Engineer: The target is calmodulin, with this sequence: MEQPPAPKLTDEQVEEFREAFSLFDKNGDGVISSKELGIVMRSLGQNPTEAELQDMINEVDFDGNGTIDFQEFLIMMARQIKNPLDEELELRESFKVFDKNGDGFINATELRHVMTTLGEKLTEEEVIEMIREADIDGDGKVNYEEFVKMMMSK

The starting minibinder is: PPPSLEERAFMKFLYKSTLRFLERMGASREEVREYRRAAERAMRRGDIEELVRLRKRVLRRYQ

In silico complex, binder last:
């Protein structure tokens, strides 16, 4: 019977995914090991959680040594790629990463704090420069609207 | 391990900020495309250090 329709992928996306998939298709059989799924997805910019990966693997790999063909991989990629509503939710969660005190703004102190947690050492001036590109009002802070406008821009 | 929400949010913010910087400085289409390609590759790998290095290289061109 019909499978649920996958979200539509562009021809360019499919070819990019095929290239990544083929790097792990060692024998040219048209399949990859389930063990390689996370690596392939991450090479394509997806960041499934360990739980999401295990769920995907469990769907196709009954004995832990299973394989994933390209069609199954495309369905998994399409489910992982977020629709516009999911993008908005991720943007809200991303803003909360920076806006620790919940006042609706990101300032240089908050941005530097996140970067220090990530092990990056940028000067305060470098951080102010990053904020400048989002800070339309020039007040040294980034509100949610400015954040979204930059994050969704091309 | 896959990048955390913090890592993804930071990488995207840094990327978009750098793109706006390039636009503000009047960078050529080819320079922007070169940066996009390198930065997106770094982001797919979760390579925050490389992404920061790419931004610093871009900034040095205009100092």
């Amino acid at each position: 019977m019909e499978q649920p329709p996958a979200p539509k992928l562009t021809d360019e996306q499919v070819e990019e995914f095929r290239e990544a998939f083929s790097l792990f298709d060692k024998n040219g059989d048209g399949v990859i090991s389930s063990k390689e799924l996370g690596i392939v997805m991450r090479s394509l910019g997806q960041n499934p959680t360990e739980a999401e990966l295990q769920d995907m693997i469990n769907e196709v790999d009954f004995d832990g040594n299973g394989t994933i063909d390209f069609q199954e991989f495309l369905i998994m990629m399409a489910r992982q790629i977020k629709n516009p509503l999911d993008e908005e939710l991720e943007l809200r969660e991303s803003f909360k990463v920076f806006d620790k005190n919940g006042d609706g703004f990101i300032n240089a102190t908050e941005l530097r704090h996140v970067m220090t947690t990530l092990g990056e050492k940028l000067t305060e001036e470098e951080v102010i420069e990053m904020i400048r590109e989002a800070d339309i009002d020039g007040d040294g802070k980034v509100n949610y609207e400015e954040f979204v406008k930059m994050m969704m821009s091309k | 391990p896959p990048p955390s929400l913090e890592e993804r949010a930071f990488m995207k913010f840094l990327y978009k900020s750098t793109l706006r910087f390039l636009e503000r400085m009047g960078a050529s289409r080819e320079e922007v495309r070169e940066y996009r390609r390198a930065a997106e590759r770094a982001m797919r790998r979760g390579d925050i250090e490389e992404l920061v290095r790419l931004r610093k290289r871009v900034l040095r061109r205009y100092q």

Analyst: All structures and binding effects here are computed predictions, not measurements.

Engineer: The first candidate is R24F. Binder Arg24, in helix 1, forms salt bridges with target Glu129 and Glu133, near the like-charged Arg132. Does it lose affinity?

Analyst: Yes, predicted affinity is lost. Phe24 finds no steady partner, and binder Ser17 loses its hydrogen bond to the target's Met130 backbone. This acidic patch probably suits a positive charge better than a ring.

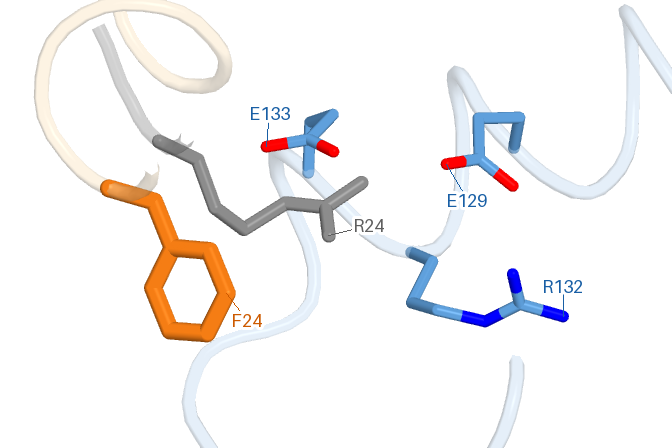
R24F beside target Glu129, Arg132 and Glu133, with the old side chain gray, the new one orange and target residues blue. The close-ups each come from a single predicted structure, whose polar contacts are dashed; the discussion ignores those that don't recur across predictions.

Engineer: Binder Phe21, in helix 1, rests against target Glu133. How would you categorise F21Y?

Analyst: Affinity-neutral in the predictions. Tyr21 keeps that contact, presumably because the ring remains. Binder Arg24 loses its bridge to target Glu129 without evident cost.

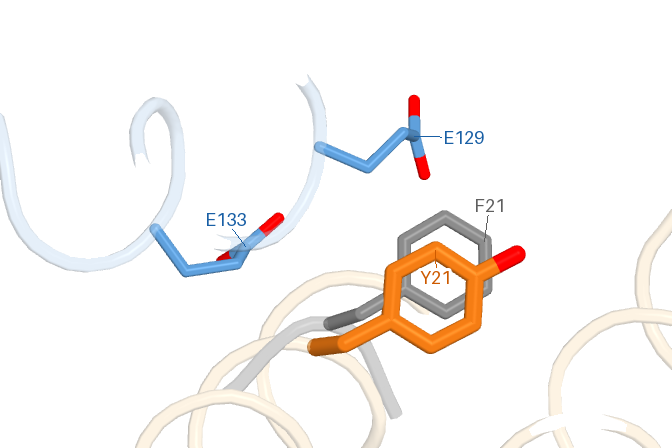
F21Y with target Glu129 and Glu133.

Engineer: In helix 3, binder Ile48 lies against target Glu120. Does I48T outperform the incumbent, still the starting design?

Analyst: No, predicted performance is on par. Thr48 hydrogen-bonds to Glu120, apparently an even trade for the nonpolar contact.

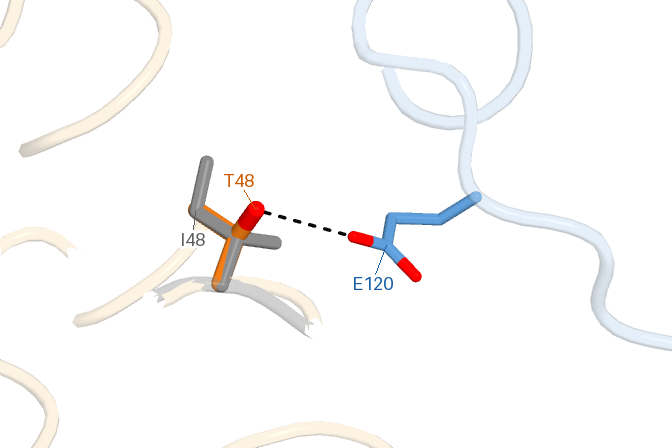
I48T beside target Glu120, with the old binder laid onto the new pose.

Engineer: F10Y/K16E/R24P alters helix 1. Binder Phe10 touches target Leu111, Met115 and Leu118; Lys16 meets target Met150, Met151 and the Ser153 backbone; Arg24 has its salt bridges. Does this raise, lower or preserve binding?

Analyst: It lowers predicted binding sharply, leaving no reliable bound arrangement. A hydroxyl in a greasy pocket, a charge reversal and a helix-breaking proline could each be responsible.

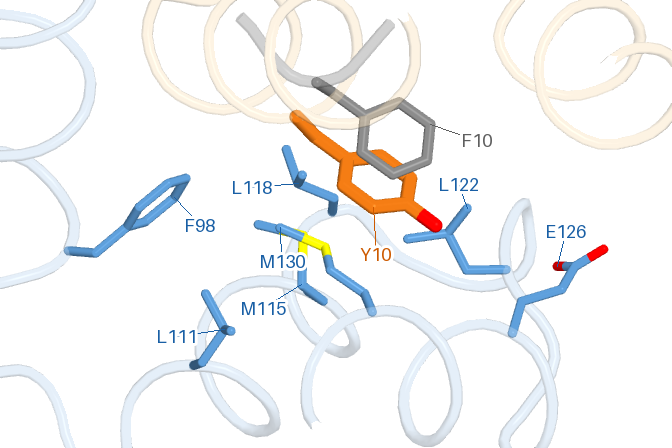
F10Y among target Phe98, Leu111, Met115, Leu118 and Met130.

Engineer: Next is E7Y/S17N/R20W, also in helix 1. Binder Glu7 touches target Leu118, Ser17 bonds to the target's Met130 backbone, and Arg20 engages target Glu133 and Met150. Is affinity lost?

Analyst: No, modelled affinity is preserved. Tyr7 and Asn17 keep the old contacts, with Asn17 adding target Glu133 and Met150. Trp20 reaches target Lys149 and Ser153 but drops a hydrogen bond to the Glu133 backbone. Gains and losses may cancel.

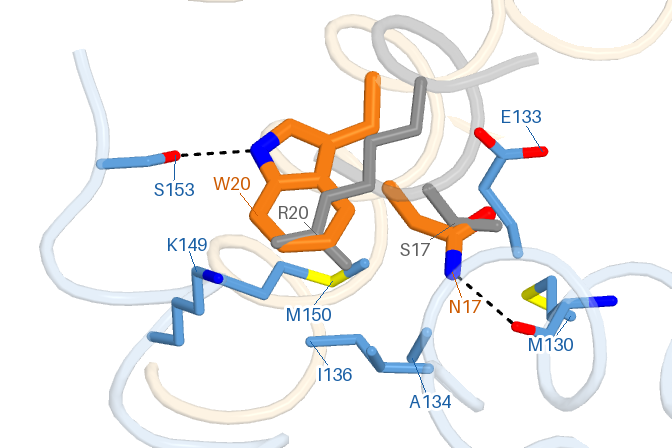
R20W and S17N with target Met130, Glu133, Lys149, Met150 and Ser153.

Engineer: Categorise E7A/F21Y, where the old binder residues touch target Leu118 and Glu133, respectively.

Analyst: Affinity-neutral, as computed. Ala7 only grazes Leu118, while Tyr21 stays against Glu133. The long side chain at binder position 7 seems dispensable.

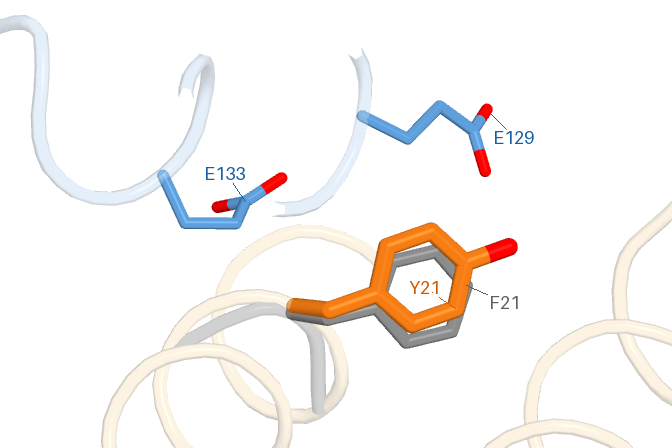
F21Y near target Glu129 and Glu133.

Engineer: F10L/L14K/E49I changes binder Phe10 in its hydrophobic pocket, Leu14 against target Met130, and helix 3's Glu49, which brushes target Glu120. Does it beat the incumbent?

Analyst: No, it is predicted to underperform badly and cannot be placed with confidence. Shrinking Phe10 and putting a charge beside methionine are plausible causes, though neither is isolated.

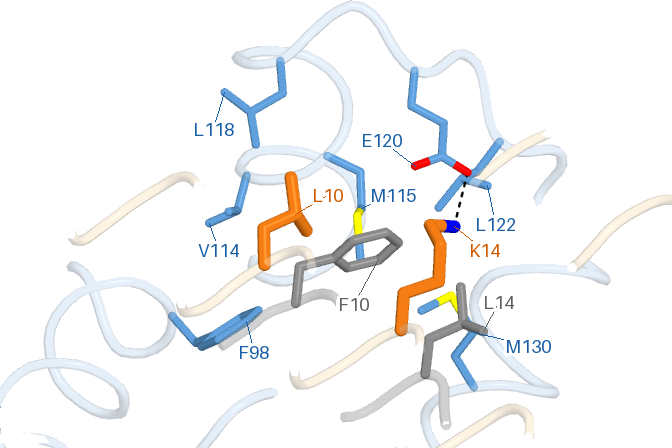
F10L and L14K among target Phe98, Met115, Leu118, Glu120 and Met130.

Engineer: Early in helix 1, binder Glu6 touches target Val97 and pairs with Lys100. What does E6F do to binding?

Analyst: It greatly lowers expected binding, and no dependable pose emerges. A bulky, uncharged ring may fit poorly at this partly charged edge of the site.

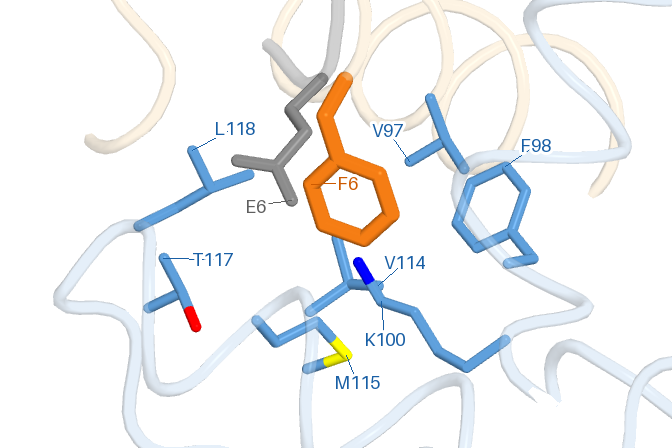
E6F near target Val97, Lys100, Val114 and Leu118, with the variant laid onto the earlier design's pose.

Engineer: In K12N/F21Y, binder Lys12 of helix 1 starts against target Met151, and Phe21 against target Glu133. Does this candidate lose affinity?

Analyst: No, it gains predicted affinity and becomes the incumbent. Both contacts persist. Binder Ala9 adds target Val97, and binder Phe13 trades target Met151 for Phe98. Since F21Y alone is neutral, K12N probably drives the gain, perhaps together with it. A shorter, uncharged residue may let the helix settle better.

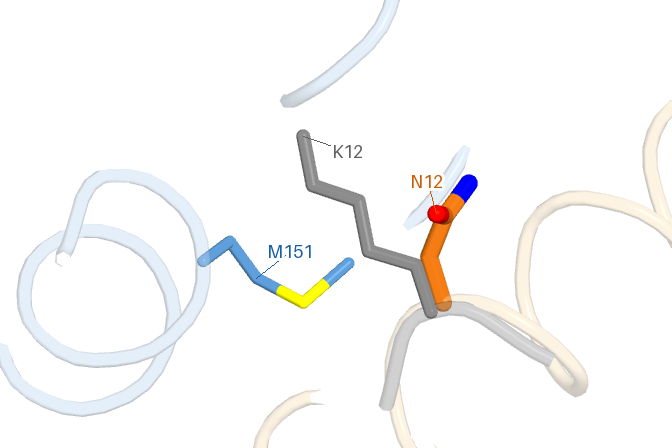
K12N beside target Met151.

Engineer: How does E6D/E7N rate? Binder Glu6 contacts target Val97 and Lys100, while Glu7 now skims target Leu118.

Analyst: Affinity-reducing, by prediction. Asp6 keeps Val97 but loses the salt bridge, and Asn7 still skims Leu118. Position 7 tolerates other changes, so aspartate's shorter reach is the likelier cause.

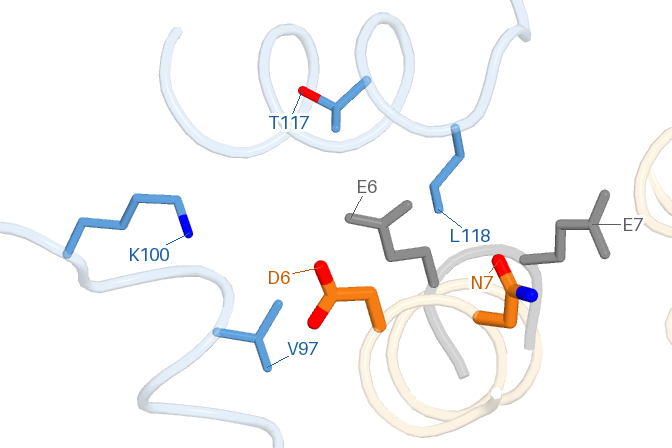
E6D and E7N with target Val97, Lys100, Thr117 and Leu118.

Engineer: Binder Arg55, in helix 3, leans on target Met130. Is it fair to say R55Y outperforms the incumbent?

Analyst: Yes, it is predicted to bind better and is carried forward. Tyr55 contacts target Leu122, Glu126 and Met130, hydrogen-bonding to the backbones of the latter two. Its ring and hydroxyl apparently outweigh the lost salt bridges from binder Glu6 to target Lys100 and binder Lys56 to target Glu126.

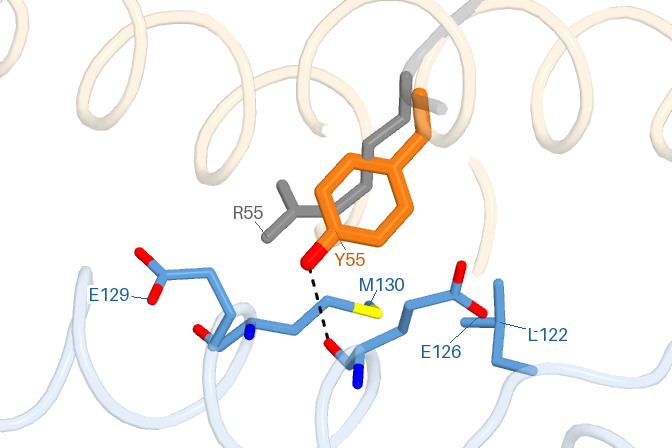
R55Y with target Leu122, Glu126, Glu129 and Met130.

Engineer: Binder Asn12 touches target Met151, and Ile48 touches target Leu118 and Glu120. Does N12W/I48T raise, lower or preserve binding?

Analyst: It lowers modelled binding. Trp12 adds target Asn83 and Leu85, while Thr48 loses Leu118. I48T is neutral in the starting design, which casts suspicion on tryptophan's bulk, although the background differs here.

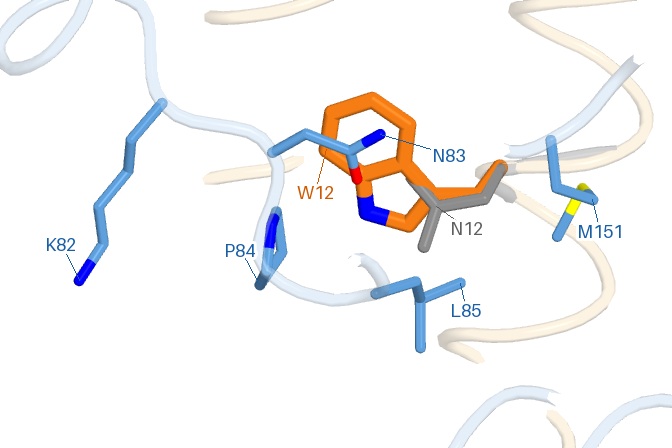
N12W near target Asn83, Leu85 and Met151, with the old binder laid onto the new pose.

Engineer: Consider A9W/S17R/Y55M. Binder Ala9 sits against target Ser94, Val97 and Phe98, Ser17 meets target Met130 and Met150, and Tyr55 holds target Leu122, Glu126 and Met130. Does affinity fall?

Analyst: Yes, the predicted loss is large, with no trustworthy pose. Big residues may overcrowd positions 9 and 17, and methionine lacks tyrosine's hydroxyl, but these effects cannot be separated.

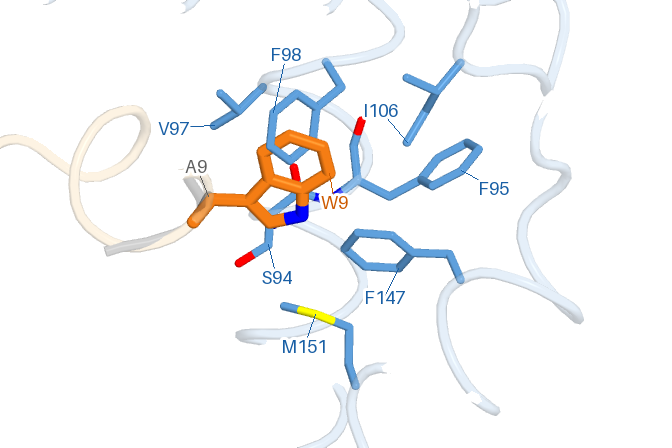
A9W among target Ser94, Val97, Phe98 and Phe147, with the variant laid onto the earlier design's pose.

Engineer: Categorise I48V, which shortens the binder residue lying on target Leu118 and Glu120.

Analyst: Affinity-neutral in the model, so the incumbent stays. Val48 keeps Glu120 and gives up Leu118, suggesting that contact contributes little.

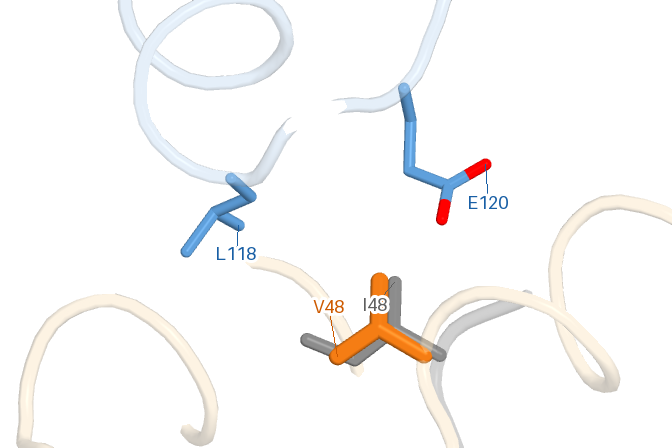
I48V with target Leu118 and Glu120.

Engineer: Binder Glu7 hardly reaches target Leu118. Does E7A alone outperform the incumbent?

Analyst: No, computed binding is on par. Ala7 is similarly peripheral. Binder Glu6 loses target Val114 and Leu118, and binder Phe13 loses target Phe147, with no apparent penalty.

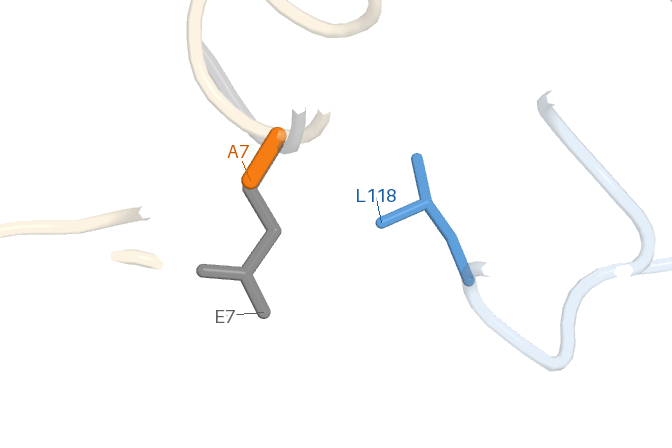
E7A beside target Leu118.

Engineer: Now K16E/R36K/I48F. Binder Lys16 meets target Met150, Met151 and Ser153; Arg36, in helix 2, bonds to the target's Lys154 backbone; Ile48 touches target Leu118 and Glu120. Which way does binding go?

Analyst: Far lower, by prediction. Glu16 gains a salt bridge with Lys154 but loses Met150 and Ser153. Lys36 has no stable contact, and Phe48 keeps only Leu118. Losing backbone hydrogen bonds at the target's tail may outweigh the new charge pair, though no single change is isolated.

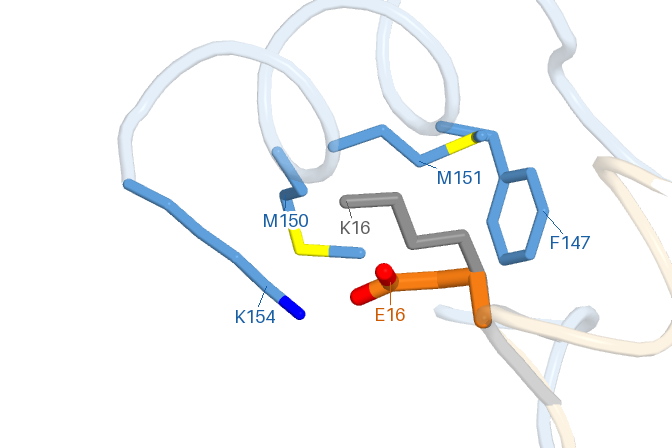
K16E with target Phe147, Met150, Met151 and Lys154, with the old binder laid onto the new pose.

Engineer: L14A/I48V/L51V trims binder Leu14 on target Met130, Ile48 on target Leu118 and Glu120, and helix 3's Leu51, which lacks a steady target partner. Does it lose affinity?

Analyst: No, it gains predicted affinity and becomes the incumbent. Ala14 still touches Met130, Val48 only brushes its partners, and Val51 stays unengaged. Binder Phe10 and Ser17 now nestle against Met130, and binder Glu49 against Glu120. Less bulk may allow a closer fit. I48V alone is neutral, so L14A, L51V or the combination probably matters.

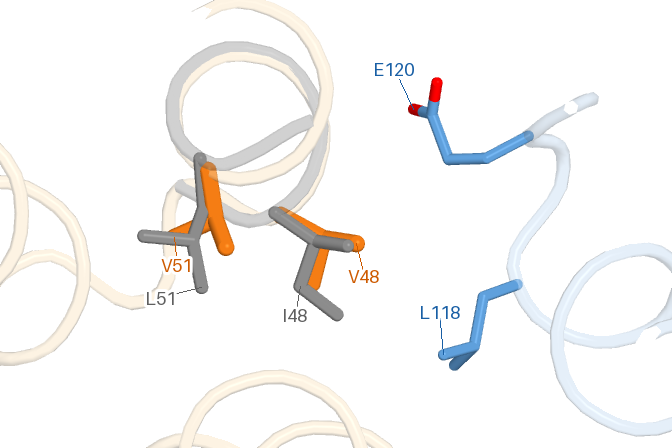
I48V and L51V with target Leu118 and Glu120, with the old binder laid onto the new pose.

Engineer: Binder Gln63, at the C-terminus, makes no lasting target contact. How would you categorise Q63T?

Analyst: Affinity-neutral, as predicted, and it is not kept. Thr63 also lacks a steady partner, which probably explains the result.

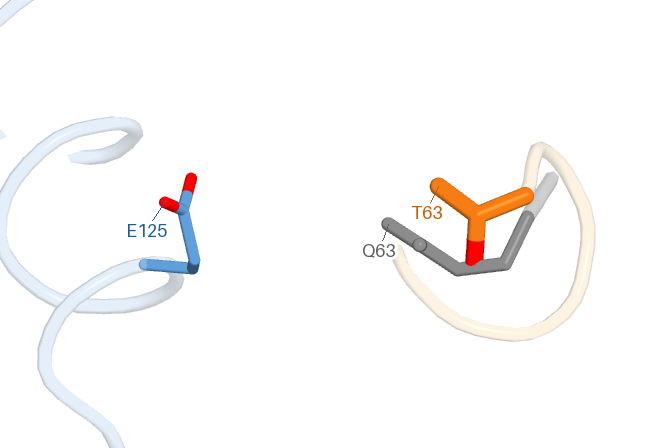
Q63T with target Glu125.

Engineer: Which design is best overall?

Analyst: The one carrying K12N/L14A/F21Y/I48V/L51V/R55Y, predicted to bind far better than the start, with a confidently modelled interface: PPPSLEERAFMNFAYKSTLRYLERMGASREEVREYRRAAERAMRRGDVEEVVRLYKRVLRRYQ

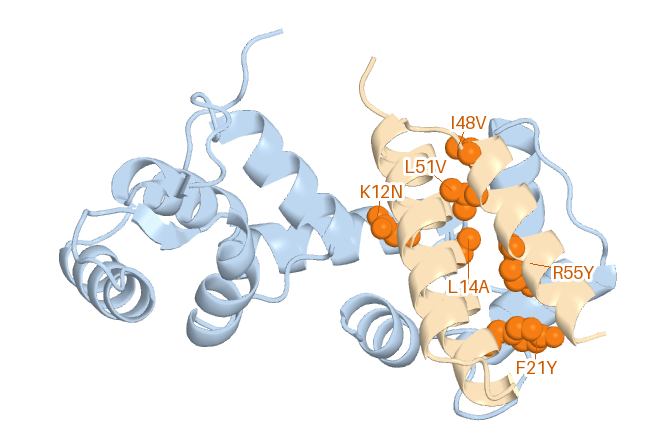
The final complex, with the target pale blue, the binder pale orange and side chains that differ from the start as orange spheres.

Engineer: What does this target want from a binder?

Analyst: The predictions favor a helix that sets aromatic Phe10 and Phe13 into calmodulin's methionine-rich surface, including Met115, Met130, Met150 and Met151. Around them, they favor compact binder residues: Ala9, Asn12, Ala14 and Ser17. On helix 3, Tyr55 is the clearest single gain, combining ring packing with hydrogen bonds to the target backbone.

At the rim, they favor long charged side chains: binder Glu6 near target Lys100, binder Arg24 near target Glu129 and Glu133, and probably binder Lys16 and Arg36 along the target's tail. Binder positions 7 and 63 are tolerant, and 48 accepts valine.

They disfavor phenylalanine at binder positions 6 and 24. Less certainly, because the changes come in groups, they argue against aspartate at 6, tryptophan at 9 or 12, replacing Phe10, positive charge at 14 or 17, glutamate at 16, and proline within the binding helix.